# Shaping a minibinder against a WYL domain-containing protein

Our target is a WYL domain-containing protein from Paraburkholderia, or possibly a single domain of it. The site we will look at combines strands, loops and a small helical stretch, with a mix of aromatic, polar and charged side chains.

Here is the target: MKVRDLIGHLRNADPDATVMLVSYDAPDADAEPVRSVRSDEKTWTYERGSSKGRPYESVYRGEPHSELRYDCENVTYDNVSVILLAT

And here is our 90-residue starting minibinder: NPADRLVEAKRIALELLAEWLERKGLPESYRVIAEAIESFARHAAGKFTDPEEQIAAFHRHLGIQLNANGVSEEDRRAIVRSHRQRLARV

In silico complex, binder last:
Amino acid sequence: MKVRDLIGHLRNADPDATVMLVSYDAPDADAEPVRSVRSDEKTWTYERGSSKGRPYESVYRGEPHSELRYDCENVTYDNVSVILLAT
Amino acid sequence: NPADRLVEAKRIALELLAEWLERKGLPESYRVIAEAIESFARHAAGKFTDPEEQIAAFHRHLGIQLNANGVSEEDRRAIVRSHRQRLARV
Repeated sequence: MKVRDLIGHLRNADPDATVMLVSYDAPDADAEPVRSVRSDEKTWTYERGSSKGRPYESVYRGEPHSELRYDCENVTYDNVSVILLAT
Repeated sequence: NPADRLVEAKRIALELLAEWLERKGLPESYRVIAEAIESFARHAAGKFTDPEEQIAAFHRHLGIQLNANGVSEEDRRAIVRSHRQRLARV
């Protein structure tokens, strides 16, 4: 999800609503409030490739892990910026 | 020490893999994924000074290998979450 996509969703929200995060596969009742929103000065990597014919993508902090992709095909890396929503 | 944390991360991943495959009734994938887990340690040797970065890289590798072997996104996320939880107790 890009920042522009999130803005599109938030335009329809109640501007006084509390922003909450629910973890993957967790019940909504376990959601936690977002306490900060920040950028990260460190570069992040957006990786795409395939392994045994199955496509994947991954976003991670720091430089490409290219030495660890010895068994992958058609691997591409992009520098990306991120925002971090912290609970 | 990154090497010591990676030894524990590997052990826990192999345990979780065995439990997951037994539950799903797909034991033939164990060997392929287990070899990928072992191979990470060889390829990552000396590449990380921060143990947290090494564990994050291990989780990415595990996710890629699980995906390559047809593990659903739901199951991949559950496996990685359980791994983080068990590793935190060690």

Every structure and outcome you will meet is computed, with no affinity measured. At the outset, the binder cannot be placed on the target with confidence. A script picks the replacements, and we compare each variant with the best design so far, which we call the parent.

## 1. A68G

The A68G variant's affinity is estimated to be far higher than the parent's. We now have a credible complex, with a backbone hydrogen bond between G68, in the binder's third helix, and target R54. Glycine usually costs a helix some stability, but shedding the methyl group may let this one approach the target more closely. This variant becomes the parent.

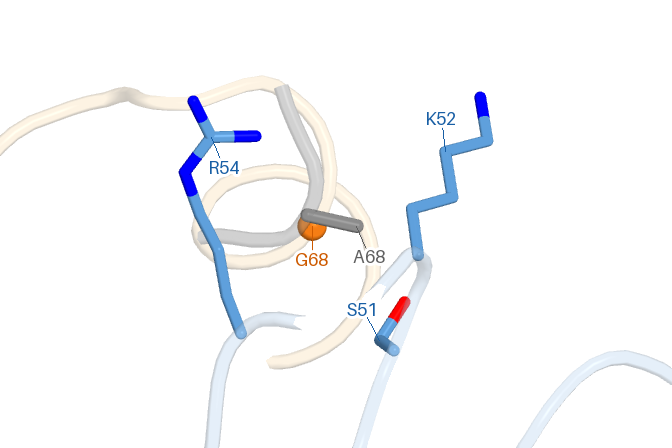
A68G beside target S51, K52 and R54, with the old side chain in gray, the new in orange and target residues in blue. These views use one predicted model apiece and draw its polar contacts as dashes; the text goes by what most predictions agree on, which may be fewer bonds.

## 2. N67Y

Next we assess N67Y, and its predicted binding is far weaker than the parent's. Binder N67, in helix 3, hydrogen-bonds to the backbone of target R54 and P55. With tyrosine, no reliable complex emerges, probably because a bulky ring cannot stand in for a small amide against that backbone. We keep asparagine.

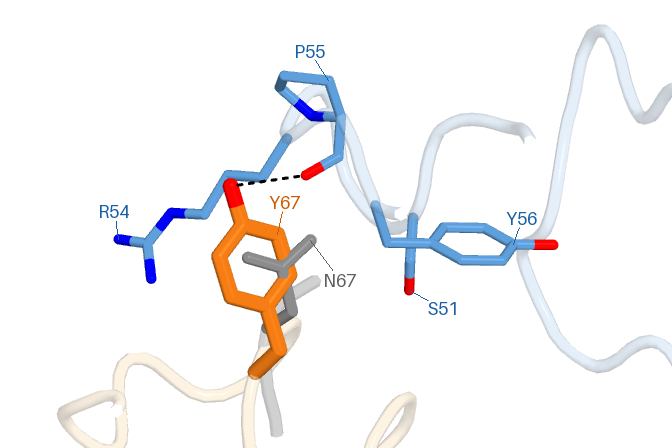
N67Y with target S51, R54, P55 and Y56.

## 3. H43A+G70Y

Once H43A+G70Y is made, the binder is expected to grip far more loosely. In the parent, H43 in helix 2 rests against target Y70, and loop residue G70 grazes target R54. The variant has no dependable placement. Losing the histidine ring, crowding the loop, or both could explain that, and we keep neither replacement.

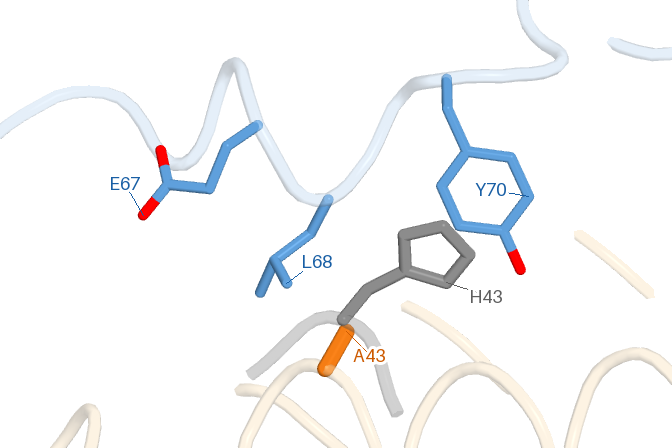
H43A with target E67, L68 and Y70.

## 4. A44V+R77L

The computed effect of A44V+R77L on binding is a large reduction. Binder A44, in helix 2, just reaches target L68, while R77, in helix 4, lies against target Y24. Both replacements are hydrophobic, yet the bound arrangement becomes uncertain, and we cannot say which is responsible. The parent stays.

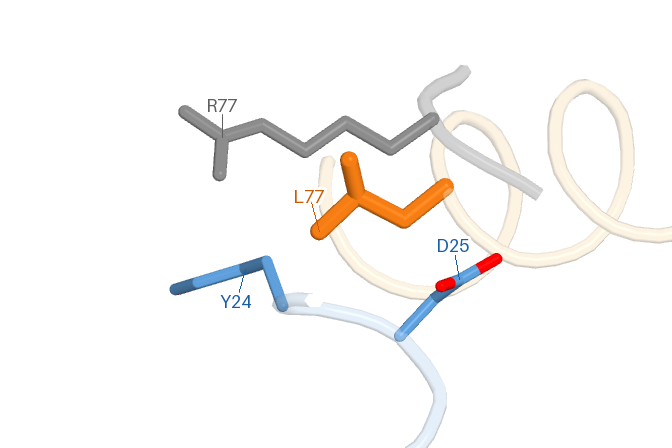
R77L with target Y24 and D25.

## 5. I64V+E74K

With I64V+E74K, the binder is predicted to engage the target far less readily. The parent's I64, in helix 3, nestles against target Y56 and R69, and its E74, in helix 4, has a backbone hydrogen bond with target Y24. The variant no longer docks convincingly. Valine may leave a gap, though the charge reversal clouds that reading. We drop the pair.

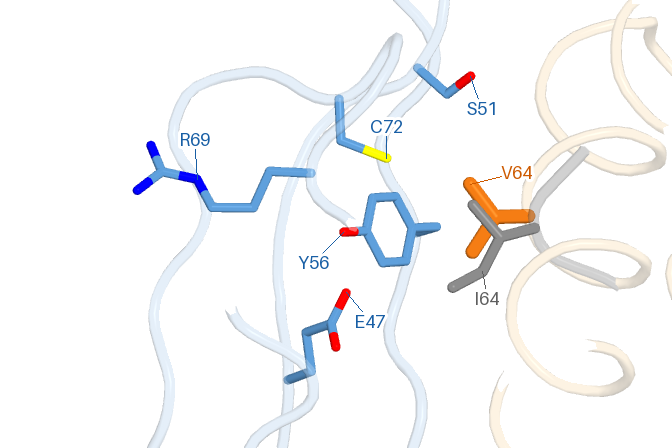
I64V with target E47, S51, Y56, R69 and C72.

## 6. Q65K+A78E

The Q65K+A78E variant's estimated affinity is close to the parent's. In binder helix 3, Q65 hydrogen-bonds to target D71; lysine makes that a salt bridge and adds a hydrogen bond to target Y70. In helix 4, A78 brushes target D25, whereas glutamate finds no lasting partner. The new contacts look attractive but bring no net gain, so the parent stands.

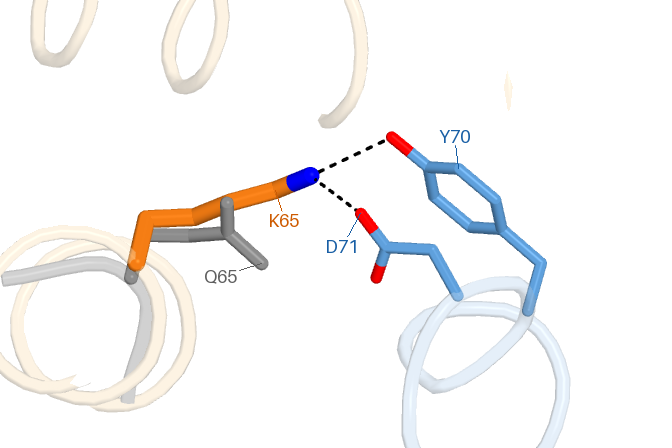
Q65K with target Y70 and D71.

## 7. H61F+E74K

Now we assess H61F+E74K, and its modelled binding is stronger than the parent's. In binder helix 3, H61 leans on target L68, while phenylalanine meets target Y70. Binder position 74 trades its backbone hydrogen bond with target Y24 for contact with target D25. Ring against ring and lysine near an acid both make chemical sense, but we cannot divide the credit.

Elsewhere, binder N69 goes from hydrogen bonding to packing with target K52, binder S39 stops packing against target Y70, and binder G68 loses its hydrogen bond to target R54. We carry both replacements forward. Since E74K is tolerated here, I64V looks the likelier problem in variant 5.

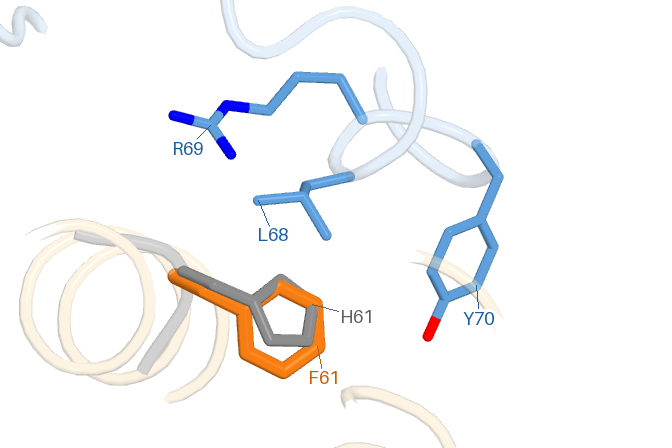
H61F with target L68, R69 and Y70.

## 8. L16S+F61H

After L16S+F61H, the binder is expected to hold on about as tightly as the parent. Position 16, in binder helix 1, has no persistent target contact either way. The restored histidine shifts from target Y70 back to L68, binder S39 regains its packing with target Y70, and binder N69 loses its packing with target K52. This suggests phenylalanine is dispensable, although L16S complicates the test. The parent keeps L16 and F61.

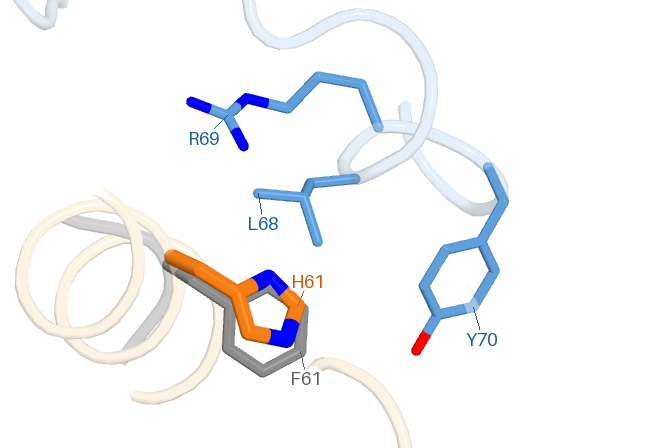
F61H with target L68, R69 and Y70.

## 9. R60M+E73I

Judged against the parent, R60M+E73I reduces predicted binding. Binder R60, in helix 3, lies along target Y60, and methionine keeps that contact while also reaching target S58. Position 73, in binder helix 4, only skims target Y24 before and after. Binder N69 returns from packing to hydrogen bonding with target K52, and binder Q65 loses its hydrogen bond to target D71, which may contribute to the decline. Neither replacement is kept.

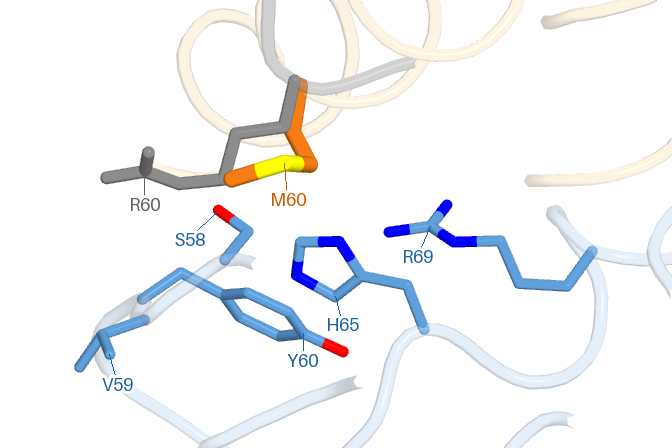
R60M with target S58, Y60, H65 and R69.

## 10. R77W

Given R77W alone, the modelled binder takes to the target less readily. Tryptophan sits against target Y24, as arginine does. Binder K74 gains a salt bridge to target D25, but binder F48 loses contact with target H65. The local contact does not explain the drop; perhaps the binder shifts as a whole. We stay with the parent.

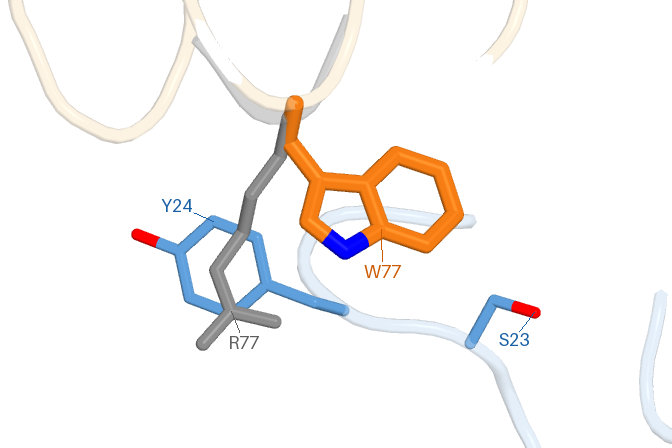
R77W with target S23 and Y24.

## 11. F48H+G68T

For F48H+G68T, affinity is estimated to be far below the parent's. Binder F48 reaches from a loop to target H65 and L68, while binder G68 lightly meets target S51, K52 and R54. The variant has no trustworthy placement. A more polar ring could weaken the first patch, and branched threonine could crowd the second. We discard both.

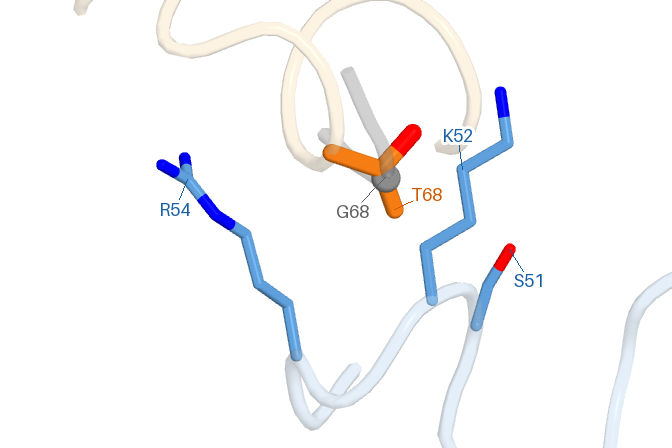
G68T with target S51, K52 and R54.

## 12. G68A

Here we assess G68A by itself, and predicted binding is far weaker. Restoring one methyl group beside target S51, K52 and R54 is enough to lose a well-defined complex. This parent already lacks the hydrogen bond seen in variant 1, so glycine's value probably lies in its small size. Glycine stays.

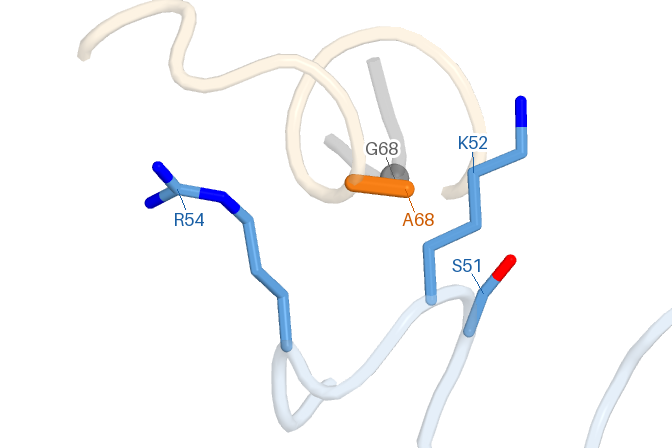
G68A with target S51, K52 and R54.

## 13. S39H+Q65N

With S39H+Q65N in place, the expected grip is far looser. Binder S39, in helix 2, hydrogen-bonds to target Y70; histidine instead presses on that residue and bonds to the backbone of target E67 and R69. Shortening binder Q65 sacrifices its hydrogen bond to target D71, leaving faint contact with target S51 and Y70.

Binder A36 gains packing with target Y70, and binder F61 with target L68, but binder H43 loses its hold on target Y70. The new contacts apparently fail to repay those lost, and we keep the parent.

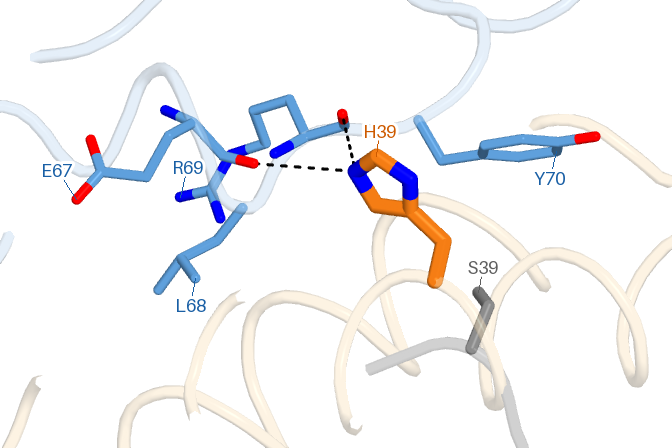
S39H with target E67, L68, R69 and Y70.

## 14. A44S+I64W

The effect of A44S+I64W is a steep fall in computed binding. Serine puts a hydroxyl near target L68, and tryptophan puts a large ring where isoleucine fits against target Y56 and R69. No convincing complex remains. Crowding at binder position 64 is plausible, though not isolated here, and we set the pair aside.

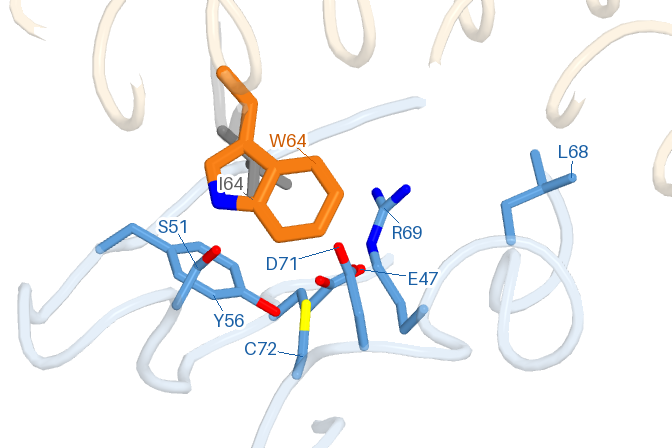
I64W with target residues including Y56, L68 and R69.

## 15. A36L+R60K

Carrying A36L+R60K, the binder is predicted to attach far less readily. The parent's A36, in helix 2, only grazes target Y70, and its R60 rests on target Y60. Leucine may be too bulky, or lysine a poor substitute; without a reliable bound structure we cannot tell. The parent is unchanged.

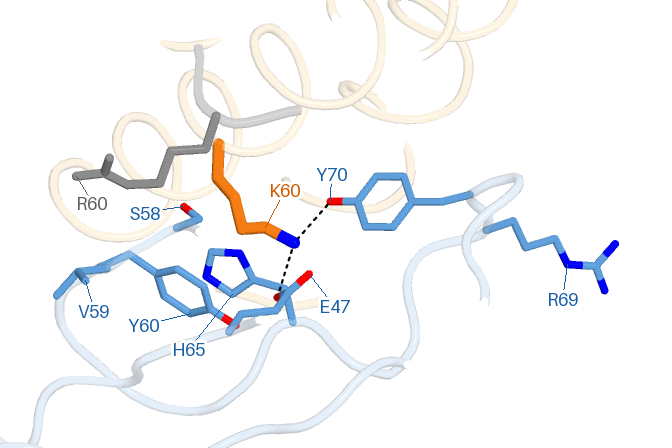
R60K with target residues including E47, Y60 and Y70.

## 16. S39T+R60K

The S39T+R60K variant's affinity is estimated to be far lower than the parent's. Threonine gives up serine's hydrogen bond to target Y70. Lysine keeps contact with target Y60 and adds target E47, S58 and H65, with a salt bridge to E47 and a hydrogen bond to H65. Binder F40 also picks up target Y70, and binder N69 hydrogen-bonds to target K52.

But look at the cost: binder H43, K47 and F48 lose their packing with target Y70, E67 and H65, respectively. Either replacement may unseat helix 2 and the loop after it, so we take neither.

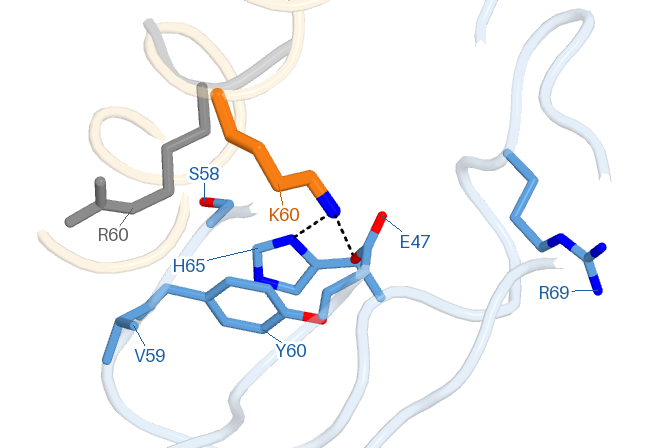
R60K with target E47, S58, Y60 and H65.

## 17. A36E+I64Y

We turn to A36E+I64Y, whose modelled binding is far weaker than the parent's. Glutamate brings bulk and charge near target Y70, tyrosine replaces the isoleucine beside target Y56 and R69, and the binder's placement becomes uncertain. This fits a need for isoleucine's shape, though every test of binder position 64 includes a second replacement. We retain the parent.

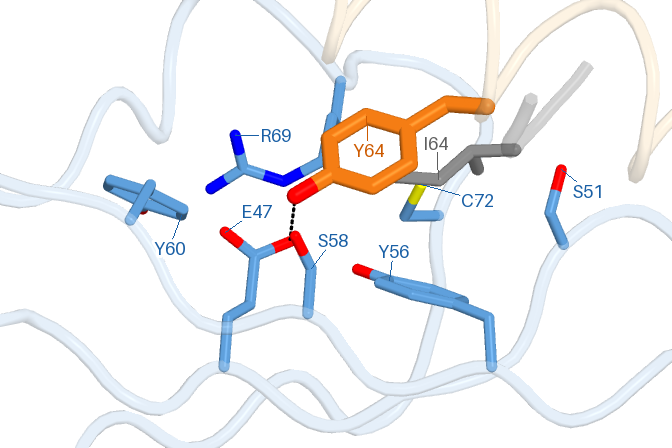
I64Y with target residues including Y56, Y60 and R69.

## 18. R60L+R77W

Once R60L+R77W is made, the binder is expected to grip more tightly than the parent. Leucine lies against target Y60 and tryptophan against target Y24, the same partners the arginines have. Recall that R77W alone lowers predicted binding on this same parent, so leucine makes the difference, at least with tryptophan present. Its compact, uncharged shape may suit the tyrosine ring, although the contacts alone do not settle why. We keep both replacements.

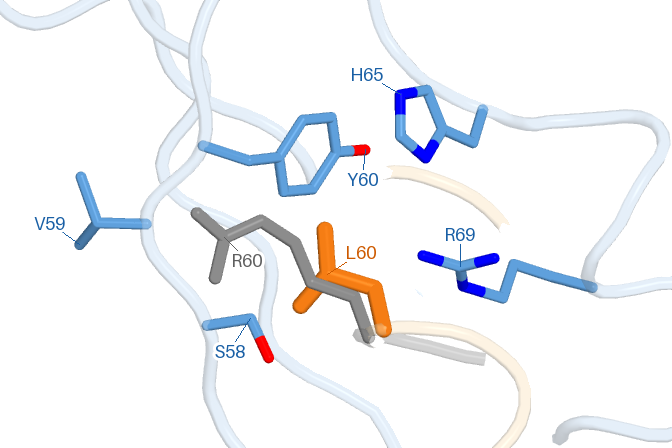
R60L with target S58, Y60, H65 and R69.

## What this target wants

Our best design is A68G+H61F+E74K+R60L+R77W. It has a confidently modelled interface and is predicted to bind far better than the start.

Here is its sequence: NPADRLVEAKRIALELLAEWLERKGLPESYRVIAEAIESFARHAAGKFTDPEEQIAAFHLFLGIQLNGNGVSEKDRWAIVRSHRQRLARV

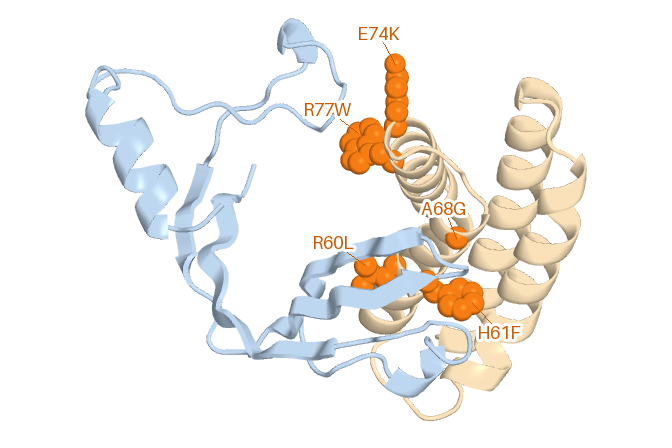
The whole final complex, with the target in pale blue, the binder in pale orange and side chains that differ from the start as orange spheres.

The predictions favor an interface centered on binder helix 3. The clearest preference is glycine at 68, where even alanine appears too large. Beside it, they favor N67 bonding to the backbone of target P55, I64 against target Y56 and R69, and a long polar side chain at 65, glutamine or lysine, reaching target D71. Leucine at 60 suits target Y60 when binder W77 is present, and position 61 seems to accept phenylalanine or histidine.

On one flank, the favored design keeps a small S39 and the H43 ring at target Y70, aromatic F40 and F48 at target L68, with F48 also meeting target H65, and K47 paired with target E67. On the other, binder K74 forms a salt bridge with target D25, while binder E73 and W77 rest against target Y24.

The predictions argue against enlarging binder position 68, putting tyrosine at 67, or adding W77 alone. Less certainly, because the replacements come in pairs, they disfavor resizing binder I64, enlarging A36, S39 or A44, replacing H43 or F48, and placing lysine at 60. Extra contacts at one position are no guarantee of better predicted binding, so always check what the rest of the interface gives up.